Designing a minibinder against a TIGR00725 family protein

How can a small helical protein cover a surface where aromatic and aliphatic side chains lie among charges and exposed backbone? This site on a TIGR00725 family protein poses that problem: burying carbon is generally favorable, but polar groups that lose their water need new partners.

Target sequence: MKKYTIAVVGDAFVDPNSEKYELAEKLGKALIDNGYRIVCGGLGGVMEAVSKGAFQSEYKEKGDVIGILPGFDKSSNEYIDISFSTGLDVIRNTIVANSDAVIAIGGGAGTLSEMAFAWTFHRLVIAYRIDGWSGKLADSKIDGRIRYPDIPDDRVYAVDNEIDSINFLSKLLPKYCRVYDGIKQSTRNNQ

Starting binder, 64 residues: SKEEILEYLRRELDILETVLSGFQNILKKMKDLSKKERAQVKFHIRATQRKIREVKDQIEEVKQ

A model of the two together, with the target as the first chain:
């Protein structure tokens, strides 16, 4: 019974009464309700909102919300089940980006990096059509590579809510199974 | 072993070069980036290029 692990990335600072916070909170609950595990950077804003939403699910189990923290202590938002203090600061974003899928809600430079690495790693990338890098990259391709020849519409999939996000996850995750394997993969693509 | 280290470094290089191409594509193809957004992409391009140089240097050092 392997659970898919879904990274949620976005603004580190968000008004708790904003639309962006509410969208993230609803997504967190929906992910857990549908049997997914959540990974995030473990801090505030979207990371806190999605973590808080997860704790609202009656199906939540301990271990369903994982925080990949930037520093050496375990300072995280209060809604993290398991935390990893990496000491990698912004470089930890590649750990977050290498989840089974990445869902972006708004976001600045850090979110841009996470989306680009997730794309590079052949991961499913879903992006909310709201202000920030998620909206800028929604429905686009990050580069010209053909990541999955049998998925001609491979892109950053645009969504507006948690219902669309779950629908894309259920339909697409089983197809997004190609593991990026580095030099061998690059060499074969050049043949 | 020496060969295991080189394989790891070459994989890291491939990842960095691929993600660099992604950032460059964003800068080239997205016409509606604000001045701030464009600066964020350029920052990542420069940071990635710097890391690529470091990894290339490490590969040469290990080969010795």
């Amino acid at each position: 019974m392997k659970k898919y692990t879904i990274a949620v990335v976005g603004d580190a600072f968000v008004d708790p009464n904003s639309e962006k916070y509410e969208l993230a909170e609803k997504l967190g609950k929906a992910l857990i309700d549908n049997g997914y595990r959540i990974v995030c950077g473990g801090l505030g804003g979207v990371m806190e909102a999605v973590s808080k939403g997860a704790f609202q699910s009656e199906y939540k189990e301990k271990g369903d919300v994982i925080g990949i923290l930037p520093g050496f202590d375990k300072s995280s938002n209060e809604y993290i089940d398991i935390s990893f203090s990496t000491g990698l600061d912004v470089i930890r974003n590649t750990i977050v980006a290498n989840s089974d899928a990445v869902i972006a809600i708004g976001g600045g430079a850090g979110t841009l990096s996470e989306m680009a690495f997730a794309w590079t790693f052949h991961r499913l990338v879903i992006a909310y059509r709201i202000d920030g890098w998620s909206g800028k990259l929604a429905d686009s391709k990050i580069d010209g590579r053909i990541r999955y020849p049998d998925i001609p519409d491979d892109r950053v999939y645009a969504v507006d809510n948690e219902i669309d996000s779950i629908n894309f996850l259920s339909k697409l995750l089983p197809k997004y199974c190609r593991v990026y394997d580095g030099i061998k993969q690059s060499t074969r693509n050049n043949q | 072993s020496k060969e295991e280290i080189l394989e790891y470094l070459r994989r890291e290089l491939d990842i960095l070069e691929t993600v660099l191409s992604g950032f460059q594509n964003i800068l080239k193809k997205m016409k509606d980036l604000s001045k701030k957004e464009r600066a964020q992409v350029k920052f990542h391009i420069r940071a990635t290029q710097r890391k690529i140089r470091e990894v290339k240097d490490q590969i040469e050092e290990v080969k010795q």

The binder's first helix runs across target L112, A116, F117 and T120, while its loop and second helix meet target W133 and K136. Every structure here is computed, and every effect is a model's assessment of the interface rather than a measurement. Each candidate is made from, and compared with, the best design so far, called the parent.

Problem. Binder L33, in the loop, and E37, in the second helix, both rest against target W133, and E37 forms a salt bridge with target K136. Making L33R and E37I together would impair recognition of the target. True?

Solution. True, predicted recognition suffers greatly, and no reliable binding arrangement emerges. Placing a charge beside the tryptophan and removing the salt bridge are both plausible causes, which this candidate cannot separate.

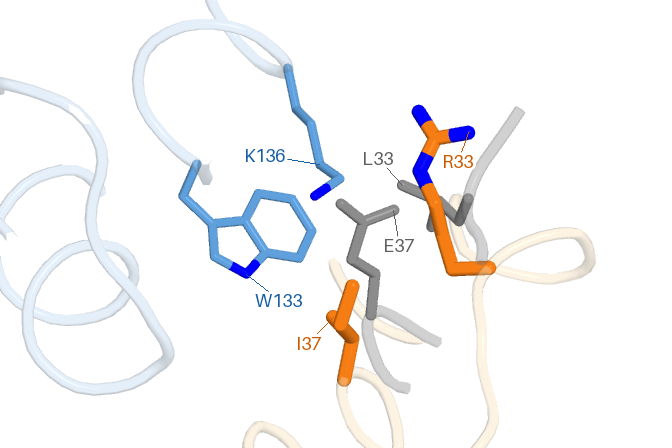
L33R and E37I beside target W133 and K136, with old side chains gray, new ones orange and target residues blue. The close-ups each come from a single predicted structure, whose polar contacts are dashed; a bond that most other predictions lack is treated as absent in the text.

Problem. In the first helix, binder G22 grazes target I142 and D143, while binder F23 lies against target L112, S113 and A116. What is the expected affinity change for G22N with F23S?

Solution. A decrease is expected. N22 hydrogen bonds to target T120, but S23 only brushes A116. Some packing appears elsewhere, while binder N25 loses its hold on I142 and D143. Losing the ring probably outweighs the gains, though neither change is tested alone.

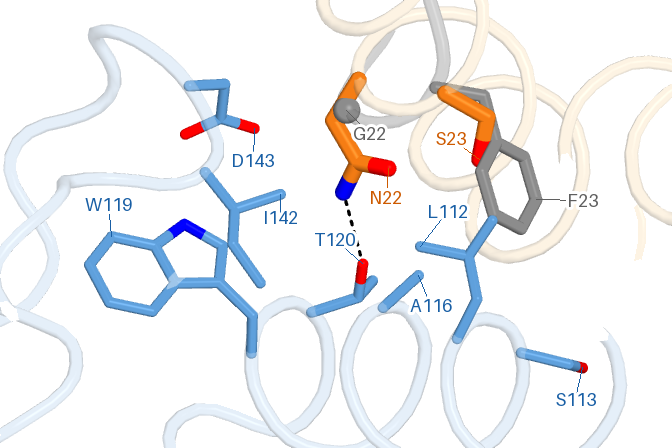
G22N and F23S with target L112, S113, A116, T120, I142 and D143.

Problem. The parent still has F23 against target L112, S113 and A116. Verdict on F23H?

Solution. Strongly detrimental to predicted binding, with the binder's placement now uncertain. Histidine keeps a ring but is smaller and more polar, so aromatic character alone seems insufficient.

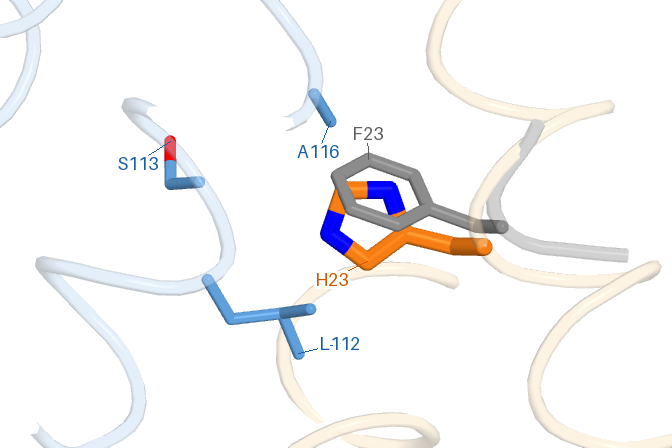
F23H with target L112, S113 and A116.

Problem. Binder D14, in the first helix, hydrogen bonds to target Y180 and S186 and touches G182. If the parent acquires D14N, which way does binding move?

Solution. Upward, the model predicts, and this candidate becomes the parent. N14 retains only the bond to Y180, so the contacts do not explain the gain. A neutral amide may be cheaper to partly bury than a carboxylate.

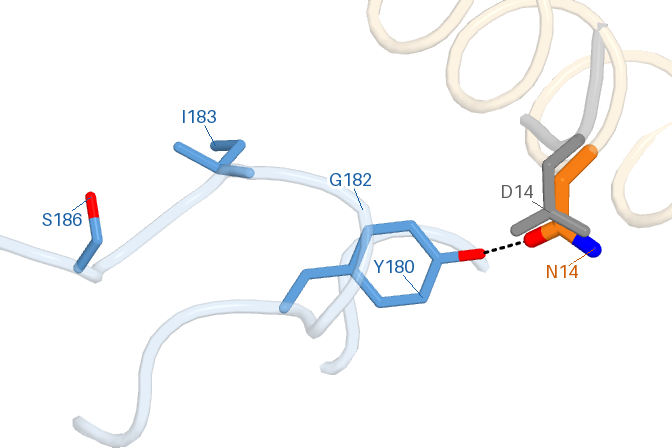
D14N with target Y180, G182, I183 and S186.

Problem. F23V puts a small branched side chain where the binder's ring covers target L112, S113 and A116. This would impair recognition. True?

Solution. True, and by a large predicted margin. The model cannot place the binder with confidence. Valine is hydrophobic, so taken with histidine and serine, it suggests that this patch needs both reach and a broad nonpolar face.

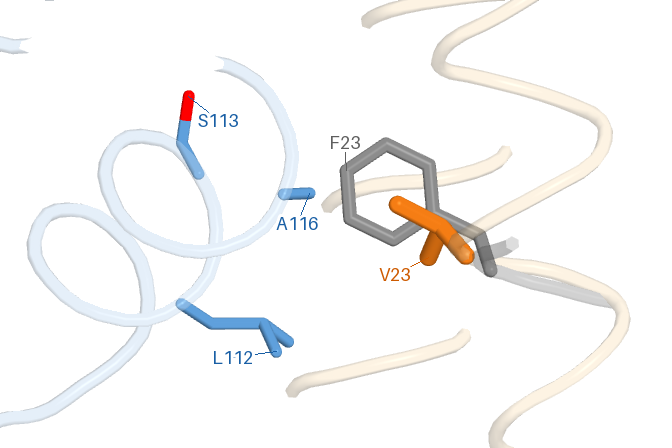
F23V with target L112, S113 and A116.

Problem. Binder E37 leans on target W133 and pairs with target K136. What should happen to affinity with E37W?

Solution. A large computed decrease, leaving no dependable complex. Tryptophan cannot form the salt bridge, and neither can the isoleucine tried earlier, which suggests that the charge pairing matters. Bulk may add to the cost.

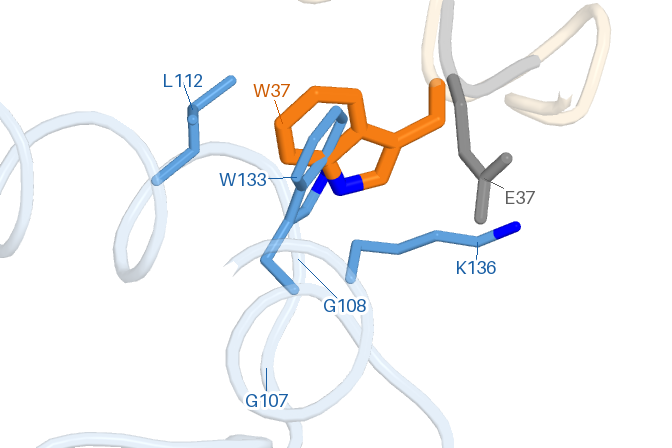
E37W laid onto the parent's pose, with target G107, G108, L112, W133 and K136.

Problem. Binder R11, in the first helix, lies along target loop residues G182, I183 and K184. Verdict on R11E?

Solution. Detrimental to modelled binding. E11 keeps G182 and I183 but loses K184, and binder F23 slips off target S113. Repulsion from nearby target D181 is a possible reason.

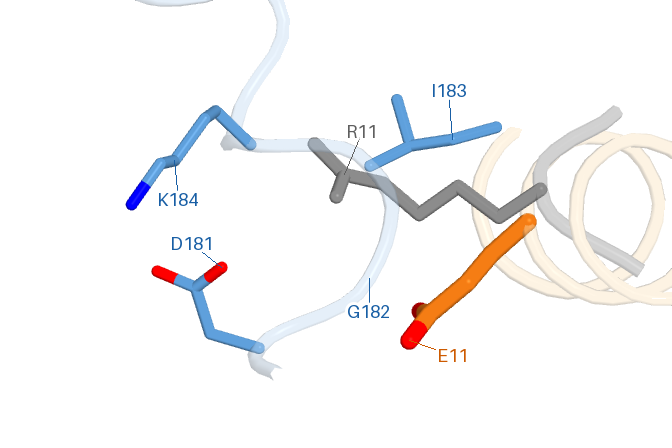
R11E with target D181, G182, I183 and K184.

Problem. Binder T18, in the first helix, touches target T120 and R145. Suppose the parent acquires T18I: where does binding go?

Solution. Sharply downward in the prediction. I18 keeps both neighbors and also reaches target Y180, so lost contacts do not account for the drop. The larger side chain may fit awkwardly.

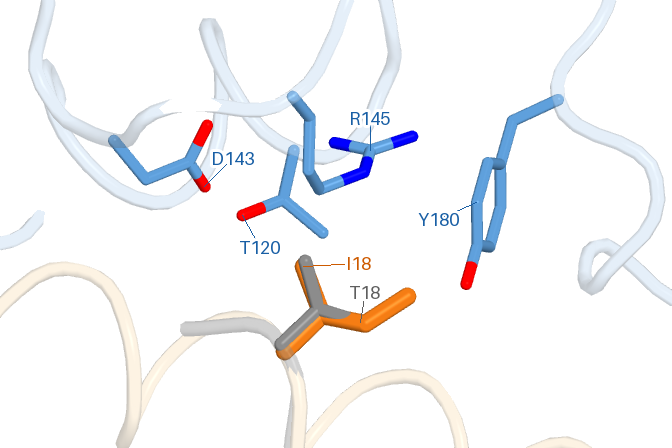
T18I with target T120, D143, R145 and Y180.

Problem. Binder V41, in the second helix, sits against target W133. V41Y would impair recognition. True?

Solution. True, predicted recognition is much poorer, and the model finds no convincing arrangement. A space that suits valine probably cannot hold a phenol ring.

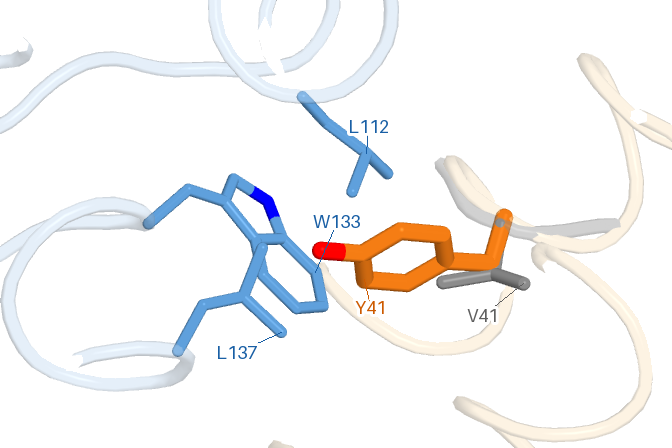
V41Y laid onto the parent's pose, with target L112, W133 and L137.

Problem. Return to binder T18, against target T120 and R145. What affinity change do we expect from T18L?

Solution. None to speak of is predicted, and the parent keeps threonine. L18 touches the same residues. Since leucine and isoleucine are isomers, shape probably separates them: isoleucine branches next to the backbone, as threonine does, but has extra bulk to accommodate there.

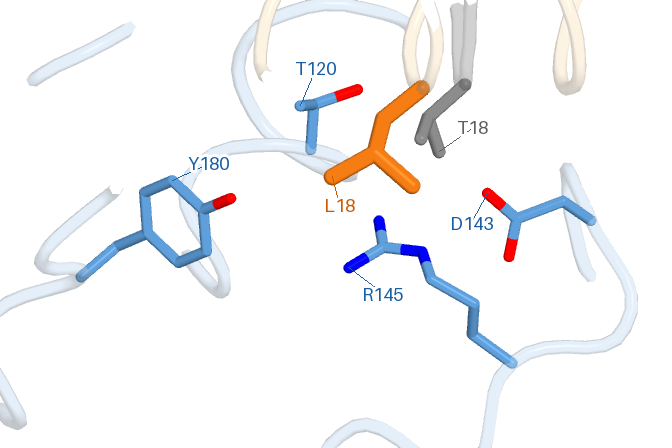
T18L with target T120, D143, R145 and Y180.

Problem. Binder I26, late in the first helix, nestles against target W133 and L137. Verdict on I26T?

Solution. Severely detrimental in the model, which no longer settles on a trustworthy complex. Threonine is shorter and brings a hydroxyl among hydrophobic neighbors, where it probably finds little to replace water.

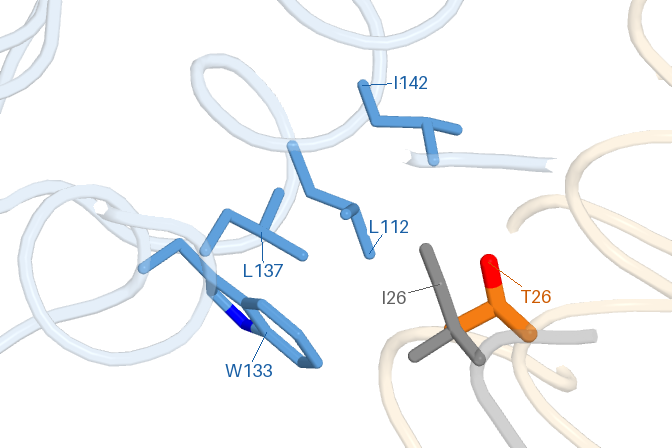
I26T with target L112, W133, L137 and I142.

Problem. Binder Q40, in the second helix, touches target A109 and hydrogen bonds to target W133. Given Q40D, which direction does binding take?

Solution. Upward, by prediction, and the change is carried forward. D40 keeps those interactions and also packs against W133. Binder I15 gains contact with target G182, and binder L33 with target K136. The shorter side chain may allow closer seating while its carboxylate accepts the bond from the indole NH.

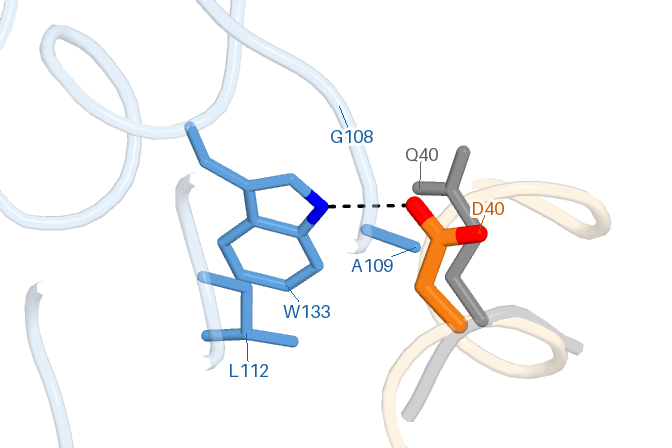
Q40D with target G108, A109, L112 and W133.

Problem. Binder I15, in the first helix, contacts target F121 and G182, and binder V41 contacts target W133. I15A with V41E would impair recognition. True?

Solution. True, computed recognition falls steeply, and the binder has no assured placement. Alanine removes packing surface while glutamate puts a charge against the tryptophan. Either or both could be responsible.

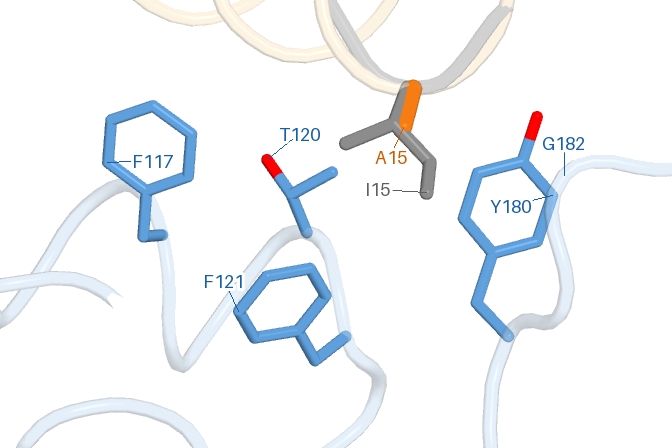
I15A laid onto the parent's pose, with target F117, T120, F121, Y180 and G182.

Problem. Binder T18 now touches target T120, R145 and Y180. Further along that helix, N25 hydrogen bonds to the backbone of target I142 and touches D143. How should affinity respond to T18D with N25Y?

Solution. With a predicted decrease. D18 hydrogen bonds to Y180 but leaves R145, despite their opposite charges. Y25 spreads over target I142, D143 and G144 without the backbone bond. Binder R11 and I15 also lose target G182, although I15 gains F117. These losses may explain the decline, but neither change can be singled out.

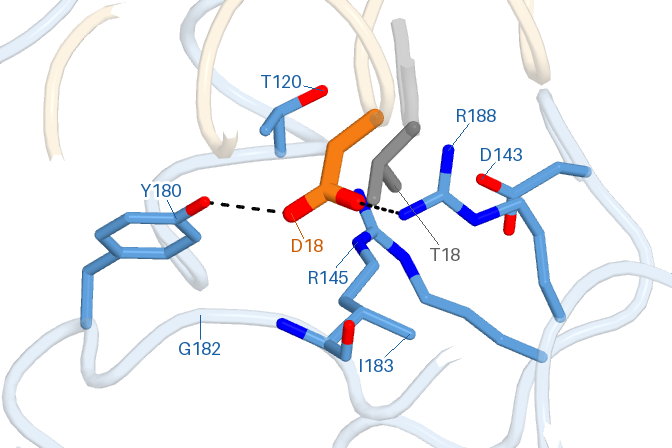
T18D with target T120, D143, R145, Y180 and neighboring residues.

Problem. Binder V19, in the first helix, meets target A116, F117 and T120. Binder H44, in the second, hydrogen bonds to the backbone of target A109 and touches L112 and S113. Verdict on V19T with H44N?

Solution. Beneficial for predicted binding, and both changes enter the parent. T19 stays against A116 and F117 and adds a hydrogen bond to T120. N44 keeps the A109 bond and S113 contact but gives up L112, which binder V41 now reaches. Binder I15 and L16 gain contact with target F117. Threonine plausibly supplies a polar partner while preserving valine's shape, and the smaller asparagine may ease packing, but the credit belongs to the pair.

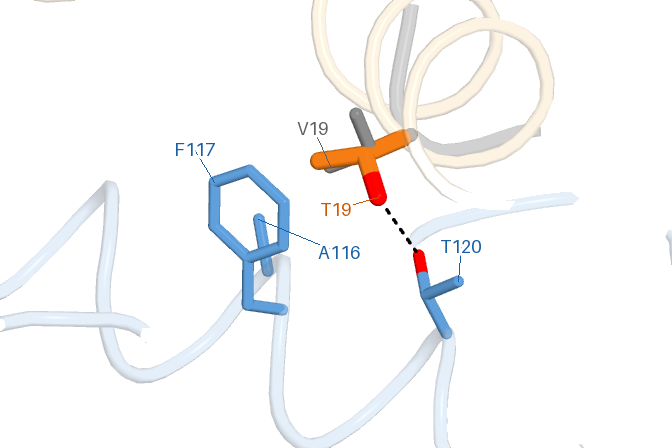
V19T with target A116, F117 and T120.

Problem. Binder I15 now lies against target F117, F121, D181 and G182. If the parent takes on I15E, which way does binding move?

Solution. Downward, the model expects, so isoleucine stays. E15 touches only target T120 and F121. Binder R11 loses its salt bridge and backbone hydrogen bond to target D181, along with its I183 contact. A carboxylate probably suits neither the phenylalanines nor the nearby aspartate.

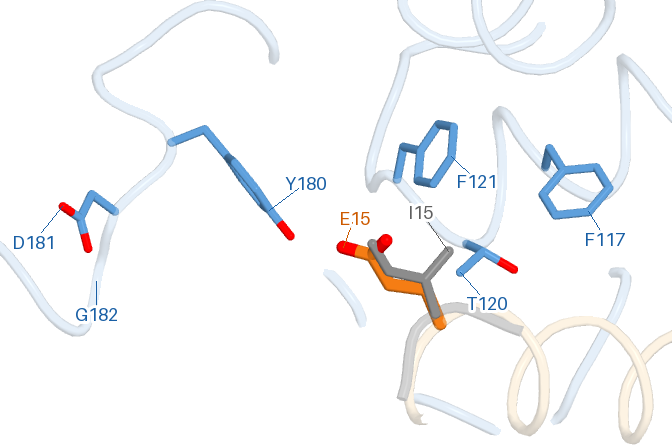
I15E with target F117, T120, F121, Y180, D181 and G182.

The best design carries D14N, V19T, Q40D and H44N. It is predicted to bind far better than the start, with a confidently modelled interface.

Final sequence: SKEEILEYLRRELNILETTLSGFQNILKKMKDLSKKERADVKFNIRATQRKIREVKDQIEEVKQ

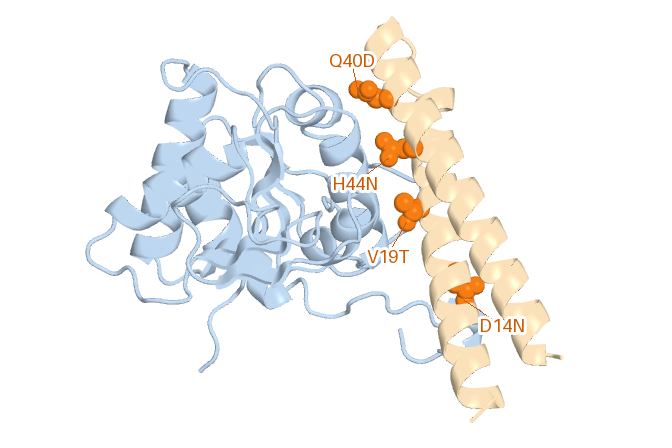
The whole final complex, with the target pale blue, the binder pale orange and side chains that differ from the start as orange spheres.

What, then, does this target want? The predictions favor hydrophobic side chains of well-matched size: binder F23 over target L112 and A116, binder I26 and V41 around target W133, and binder I15 against target F117 and F121. Binder L33 also covers W133, though its contribution is not isolated. At binder position 18, threonine and leucine do about equally well.

Around that core, they favor binder R11 near target D181, a neutral N14 beside the same loop, binder E37 paired with target K136, and binder D40 accepting a hydrogen bond from target W133. Binder T19 and N44 are favored together, bonding to target T120 and the backbone of A109.

They argue against a smaller or more polar residue at binder position 23 or 26, a bulky ring at 37 or 41, glutamate at 11 or 15, and isoleucine at 18. The predicted gains come from modest polar changes that leave the main hydrophobic anchors in place.